Side chains at the interface of a minibinder and a tetratricopeptide repeat protein

A leucine on a helix near the target's N-terminus was the landmark of this binding site, with methionine, phenylalanine and valine side chains from the binder gathered around it. The target was a tetratricopeptide repeat protein from Alphaproteobacteria, and the binder a 63-residue minibinder with three helices. All structures and effects on binding were computed, and none came from an experiment.

Target sequence: MNQNPSHRCPDADIAQLLGLAGTNDAELAARVVDLIRAYPSDERLHFLEGSLLAAGRDYEAAAKAMARAIELAPSFAIARFQLGFLQLTSGRPDAARATWASLRHAQGEDPLRFFVEGLDHLIRDEFDEAIRLLERGMAVNTQNAPLNHDMGLLIGEMRARQAGVGGDDGGDVSVASAAQQLLQQAALKSTRH

Starting binder: MSYEEIKKYILSLDADDISKEKLEIQMFYLFNNFKYYKDDEEFLKLFDRAVELYKENIEEEEE

Folding the sequences together gives this model.
């Protein structure tokens, strides 16, 4: 069943919205709300809203927006990856793996497939295999340098744990996932004053 | 991926007939991670260039 084109935000309005990034964040946020009101079934707007909410560190609202985006468009790969990543970093690894399910079927050398496969290993504390797969994804990912940045932070944290930096292995005392500590790491990087 | 890799990629978008859908996906990737580079004037120029390419692709589809 094809969606009615009149329910899609015109591409020109999407482009105008994107052009506000970095210059007027308040207008950007207000415009996204207005466009969602006009085009509530355009999955792109829900993804853009989720991205803004995540940038503002409202991770629960960001996850809700990303979930709406993939509900409207199940094949929206970046929204699906981002929702799973938000779920993982909020301590819900089973939900994240379920959210990522379709990304594992991507054809060819797809960076998101490699990242999800690597994160599957990270969830199981299989750091050598996780690092290998994340690095493979980064090597083929010419399209999303900021995502490579996030994967590099994960790799660094895993390598630090393998080397014993930051504490002893302590057996099972370290119940928090490496991904939860990456949220803490990202918060520390926002110490600009 | 380094800032130079982003620049190289965006410049390569001028070289071929890239589809609107592929440009859109790229714009969404950059936008989703904009927070890391929002104060970097060179990144902002590159992002603006990518938005221009997206707009140009829309106009070509109106034929």
């Amino acid at each position: 069943m094809n969606q009615n084109p009149s329910h899609r935000c015109p591409d020109a309005d999407i482009a105008q919205l994107l052009g506000l990034a970095g210059t007027n964040d308040a207008e950007l946020a207000a415009r996204v709300v207005d466009l969602i009101r006009a085009y509530p079934s355009d999955e792109r707007l829900h993804f853009l809203e989720g991205s803004l909410l995540a940038a503002g560190r409202d991770y629960e609202a960001a996850a809700k927006a990303m979930a709406r985006a993939i509900e409207l468009a199940p094949s929206f790969a970046i929204a699906r990856f981002q929702l799973g990543f938000l779920q993982l970093t909020s301590g819900r690894p089973d939900a994240a793996r379920a959210t990522w399910a379709s990304l594992r079927h991507a054809q060819g050398e797809d960076p998101l497939r490699f990242f999800v496969e690597g994160l599957d290993h990270l969830i199981r504390d299989e750091f050598d295999e996780a690092i290998r797969l994340l690095e493979r994804g980064m090597a083929v990912n010419t399209q999303n340098a900021p995502l490579n940045h996030d994967m590099g932070l994960l790799i660094g944290e895993m390598r630090a744990r393998q080397a014993g930096v930051g504490g002893d292995d302590g057996g099972d005392v370290s119940v928090a996932s490496a991904a939860q500590q990456l949220l803490q790491q990202a918060a520390l990087k926002s110490t600009r004053h | 991926m380094s800032y130079e890799e982003i620049k190289k990629y965006i410049l390569s978008l001028d070289a071929d007939d890239i589809s609107k859908e592929k440009l859109e996906i790229q714009m969404f990737y950059l936008f989703n991670n904009f927070k890391y580079y929002k104060d970097d004037e060179e990144f902002l120029k590159l992002f603006d260039r990518a938005v221009e390419l997206y707009k140009e692709n829309i106009e070509e589809e109106e034929e």

That leucine was the target's L18. Beside it lay a largely nonpolar surface including the target's A21, F47, L48 and F76, flanked by the charged D11 and R44 and by a more polar stretch from T142 to D150. The binder's second helix supplied most of the contacts. Each design was compared with the template, the best binder up to that point, and every replacement refers to the binder.

The first design, Y36Q, made predicted affinity fall sharply. Y36, on the second helix, had no lasting contact with the target, yet with glutamine there the complex could not be modelled reliably. The contacts offered no explanation, and the starting binder remained the template.

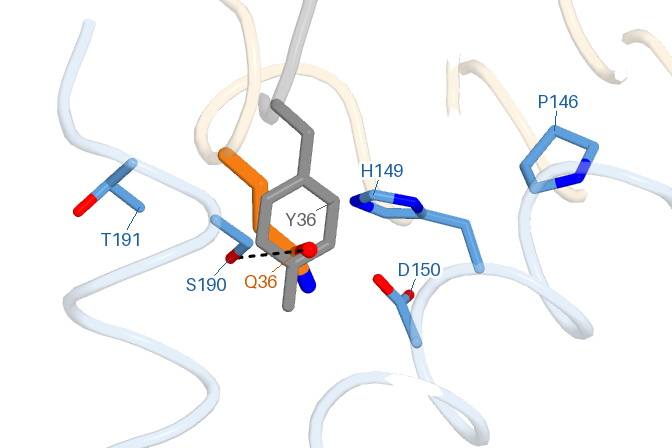
Y36Q modelled near the target's P146, H149 and D150, with the old side chain gray, the new one orange and target residues blue. The close-ups each come from a single predicted structure, whose polar contacts are dashed; the text counts only contacts that most of the models share.

F28L gave a better predicted binder. On the second helix, phenylalanine had touched the target's I14, R44, F47, L48 and F76; leucine kept only the last three. Elsewhere, the binder's Y9 and S12 gained hydrogen bonds to the target's N148 and the backbone of T142, respectively. A smaller hydrophobic side chain may have let the helix settle more comfortably. This design became the template.

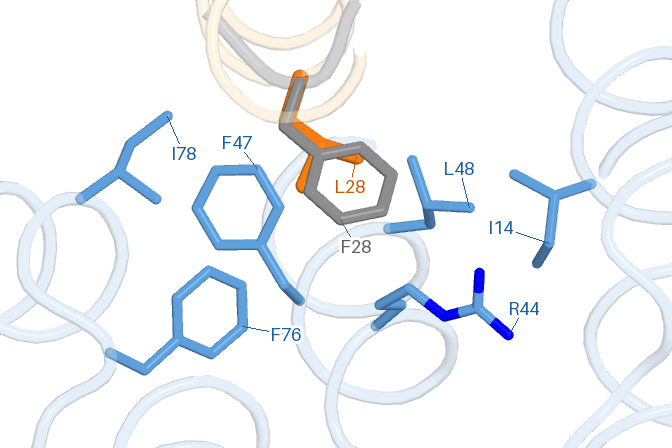
F28L among the target's I14, R44, F47, L48 and F76.

With I25K/V51I, the binder was predicted to bind much more weakly. I25, on the second helix, had grazed the target's Q143, and lysine found no regular partner. On the third helix, isoleucine at 51 met the target's L18 more fully than valine had, but the new hydrogen bonds from binder residues 9 and 12 disappeared. The pair did not reveal which replacement was responsible, and neither was kept.

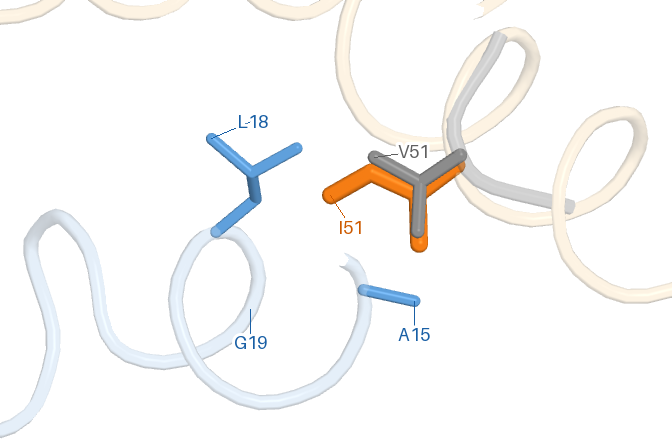
V51I beside the target's A15, L18 and G19.

Y9K was computed to be unfavorable. From the first helix, tyrosine had lain along the target's N141 to A145, hydrogen bonding to the N141 backbone and to N148. Lysine retained none of this. A broad ring with a hydroxyl probably suited this uncharged, polar stretch better than a flexible cation, and Y9 stayed.

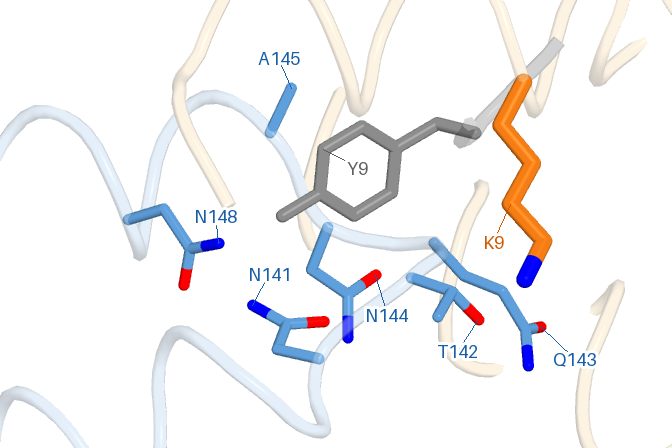
Y9K with the target's N141 to A145 and N148.

Predicted affinity also fell with S2F. Serine, in the N-terminal loop, had been clear of the target, whereas phenylalanine reached its H149. However, the binder's M1 lost that same histidine, and Y9 lost the target's T142 and N144. The ring seemed to displace existing contacts, and it was dropped.

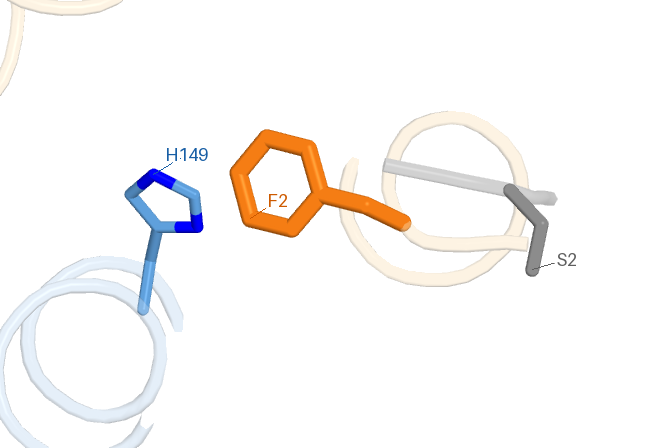
S2F next to the target's H149.

The design Y29I/F47Y was more likely to bind, by the model. Isoleucine at 29, on the second helix, kept tyrosine's contacts with the target's I78 and N144. Tyrosine at 47, on the third, kept phenylalanine's contacts with the target's L18 and A21 and added a hydrogen bond to the L18 backbone, which a bare ring cannot make. The binder's V51 and Y54 also closed on L18, although Y9 lost its bond to the target's N148. Neither replacement could be credited alone, and both entered the template.

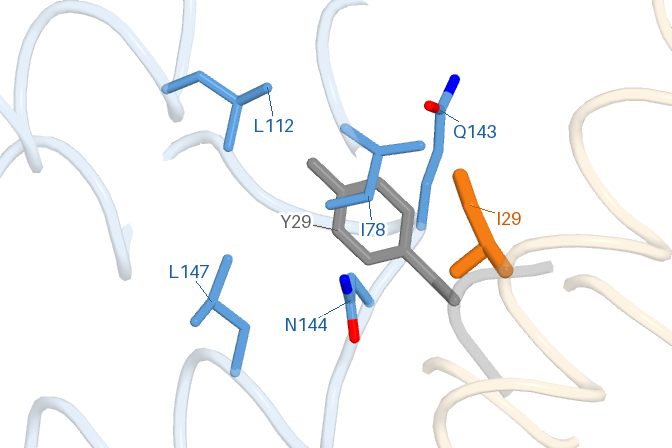
Y29I near the target's I78, Q143, N144 and L147.

L28W/Y37F was a far poorer predicted binder. Tryptophan at 28 reached the target's I14, L18 and R44 but left F76, while the binder's N32 lost its close fit against the target's F47 and S51. Phenylalanine at 37, on the same helix, gave up tyrosine's contact with the target's P146. Crowding at 28 would agree with the earlier preference for leucine over phenylalanine, though Y37F may have contributed. The template was unchanged.

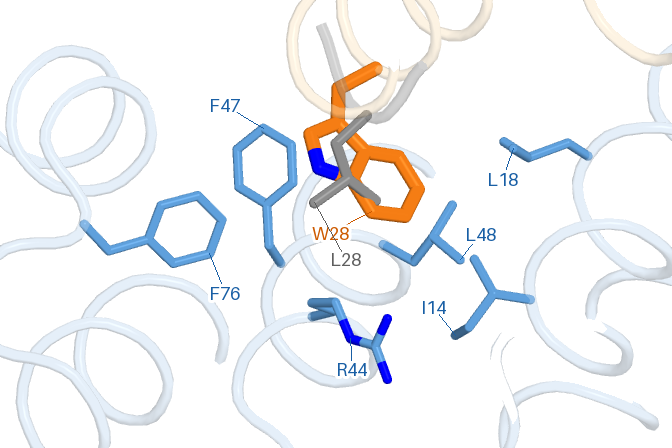
L28W surrounded by the target's I14, L18, R44, F47, L48 and F76.

Y3L raised predicted affinity. Neither side chain at this first-helix position held a contact with the target, but the binder's Y9, Q26 and I29 gained contacts with the target's A145, Q143 and P146, respectively. The effect was presumably indirect, perhaps through leucine's strong tendency to form helix. L3 was carried forward in the template.

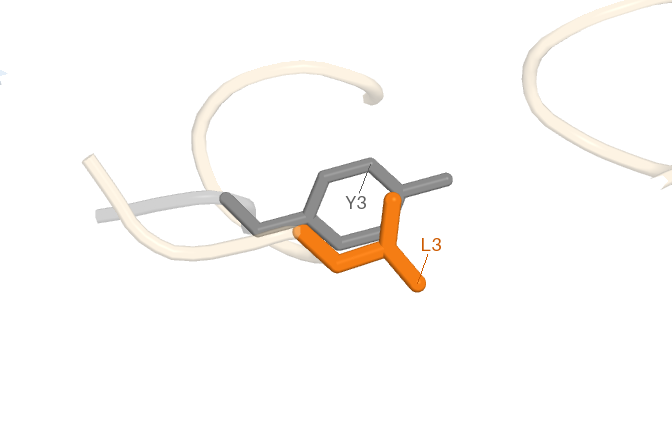
Y3L, with the old binder laid onto the new pose and no target residue close enough to draw.

Q26I/F34L, both on the second helix, was computed to be strongly unfavorable. Glutamine had rested against the target's Q143 and hydrogen bonded to its backbone; isoleucine, with no polar group, only brushed it. Phenylalanine had covered the target's A21 and G22, and leucine reached A21 alone. Such small residues leave a flat surface that a ring can cover well. Either loss could have mattered, and both replacements were discarded.

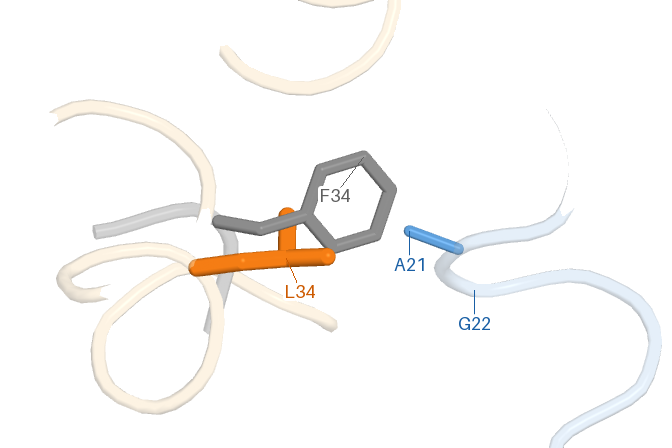
F34L opposite the target's A21 and G22.

I58Q left the binder much less likely to bind, by the model. Isoleucine, late in the third helix, had leaned on the target's D11, and with glutamine no trustworthy arrangement of the complex emerged. That single contact hardly explained so large an effect. I58 was retained.

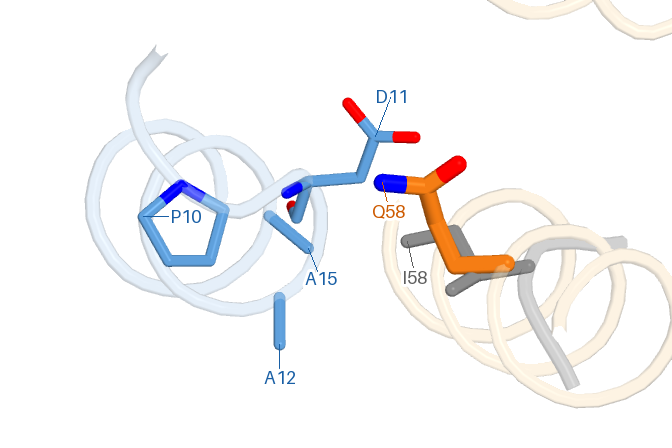
I58Q, laid onto the earlier design's pose, near the target's P10, D11, A12 and A15.

For Y36R/V51I, predicted affinity fell. By now Y36 lay against the target's H149, D150 and S190, with a hydrogen bond to D150; arginine kept only D150, through a salt bridge. Isoleucine at 51 touched the target's L18 but lost valine's contact with G19. Both replacements narrowed the interface, so the cause was ambiguous, and the template stood.

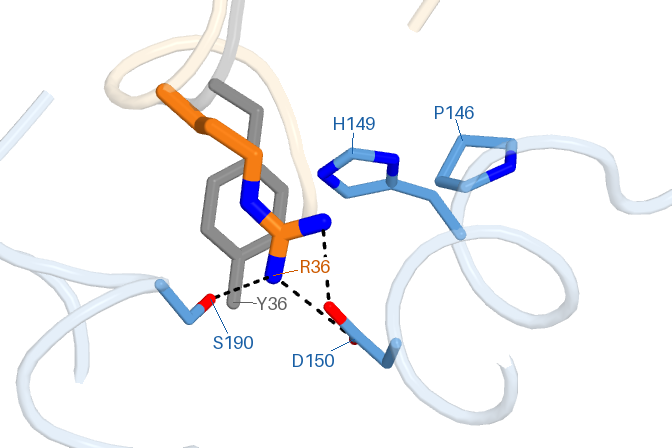
Y36R facing the target's P146, H149, D150 and S190.

I6Q/Y54F was predicted to bind more weakly. On the first helix, glutamine traded isoleucine's contact with the target's P146 for one with A145 and a hydrogen bond to the Q143 backbone. On the third, phenylalanine kept tyrosine's contacts with the target's A15 and L18 and added I14. The binder's Y9 and I29 also left P146, though Y37 gained it. Poorer cover of this nonpolar proline was a possible cause, but neither replacement was isolated or kept.

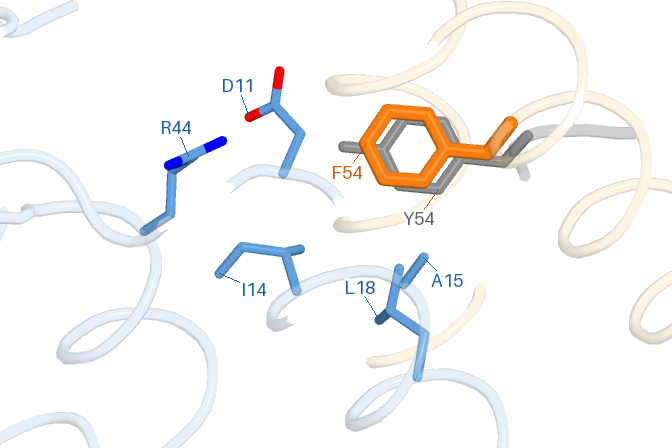
Y54F with the target's D11, I14, A15, L18 and R44.

A steep fall in predicted affinity followed N33R/Y54V. Asparagine, on the second helix, had touched the target's P146, and arginine instead formed a salt bridge with D150. Valine at 54 lost the target's L18 and scarcely reached A15. An exposed ion pair often repays little of the cost of shedding water, and may not have offset the lost packing. The pair was set aside.

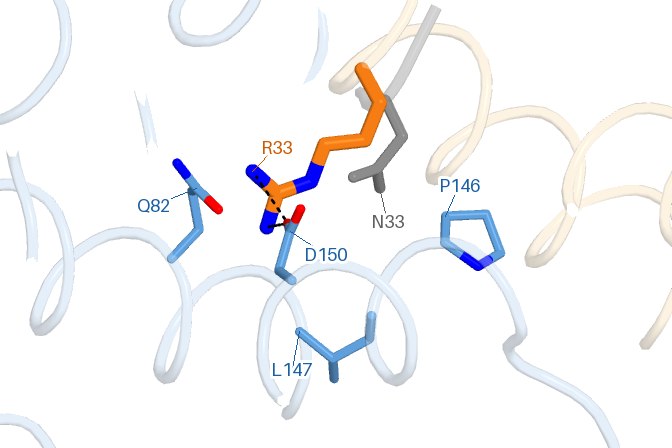
N33R near the target's Q82, P146, L147 and D150.

Y36R alone left predicted affinity about the same. Arginine touched the target's H149, formed a salt bridge with D150 and hydrogen bonded to S190, engaging the same residues as tyrosine. Either long side chain with a polar tip seemed able to serve here. This pointed to V51I as the likelier liability in Y36R/V51I, perhaps because the extra methylene fitted poorly beside the target's G19. The template kept Y36.

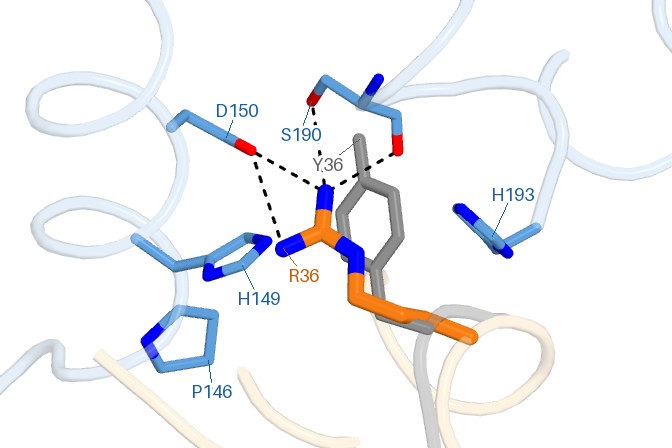
Y36R beside the target's H149, D150, S190 and H193.

L46A produced a poorer predicted binder. Neither residue at this third-helix position engaged the target, although the binder's I6 lost the target's P146. Leucine may have helped hold the binder's own helices together, something the interface contacts could not establish. It was left in place.

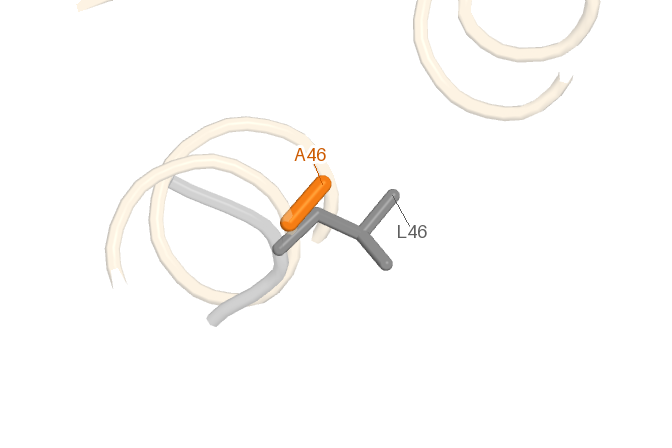
L46A, with no target residue close enough to draw.

I25K by itself was computed to be highly unfavorable. Isoleucine had only skimmed the target's F76; lysine made no persistent contact, and the binder shifted on the target. A charge at this nonpolar edge may have disturbed the seating of the second helix. This replacement could thus have accounted for much of the loss in I25K/V51I, though the template had since changed. I25 stayed.

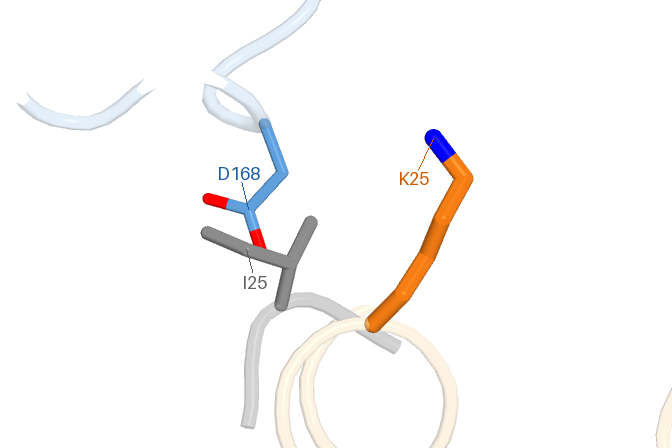
I25K, with the old binder laid onto the new pose, near the target's D168.

M1W made binding less likely, by the model. Tryptophan kept the terminal methionine's contact with the target's A145 and added N148, while the binder's Q26 lost its packing against the target's Q143 and gained a hydrogen bond to N144. As with S2F, an aromatic ring at the terminus seemed to unsettle other contacts, and it was not adopted.

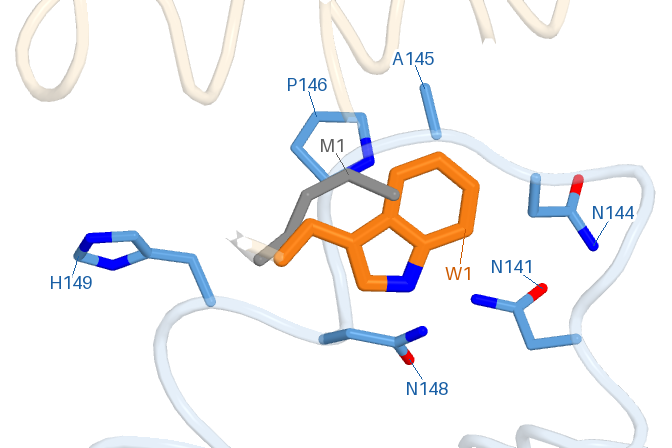
M1W near the target's N144, A145, P146, N148 and H149.

F34V/Y47M lowered predicted affinity greatly. Valine at 34 touched the target's A21 but not G22. Methionine at 47 lost the hydrogen bond to the target's L18 backbone and made only glancing contact with L18 and A21. Both rings over this shallow patch had gone at once, so their shares of the loss were unknown. Neither replacement was kept.

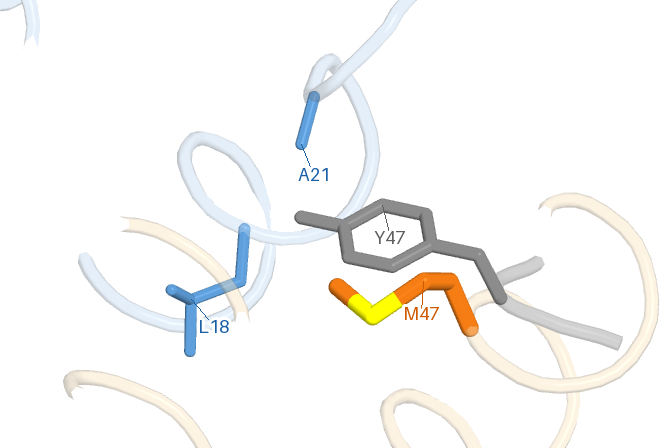
Y47M opposite the target's L18 and A21.

The best design overall was Y3L/F28L/Y29I/F47Y, a far better predicted binder than the start, with a confidently modelled interface.

Final binder: MSLEEIKKYILSLDADDISKEKLEIQMLILFNNFKYYKDDEEFLKLYDRAVELYKENIEEEEE

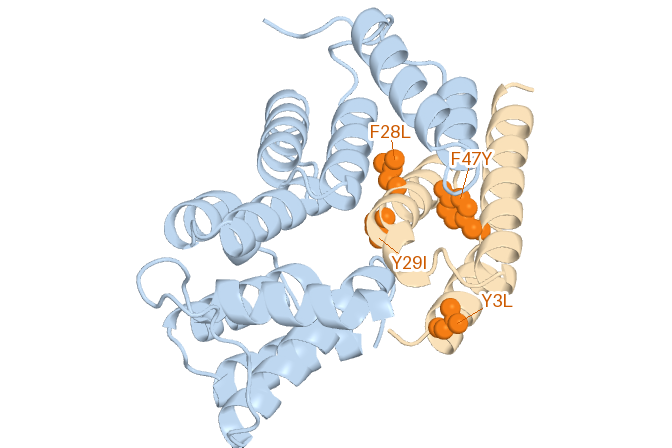
The whole final complex, with the target pale blue, the binder pale orange and the side chains that differ from the start as orange spheres.

The predictions favored a hydrophobic center of well-matched size. Binder position 28 did best with leucine against the target's F47, L48 and F76. The binder's F31, spanning the target's L18, A21, L28, L48, S51 and L52, and its N32, hydrogen bonded to S51, were central but never varied. Around the target's A15 to G22, the preferred designs had rings at binder positions 34, 47 and 54, a hydroxyl on 47 to reach the L18 backbone, and valine at 51, although this evidence came from paired replacements.

Along the target's Q143 to D150, the predictions favored Y9 on the binder, tyrosine or arginine at 36 and, less certainly, I6, Q26 and I29. They also favored L3, I25, L46 and I58, despite little or no direct contact. The changes to avoid were lysine at 9 or 25, glutamine at 36 or 58, alanine at 46, large rings at the N-terminus and probably extra bulk at 28. An added contact or salt bridge did not by itself raise predicted affinity.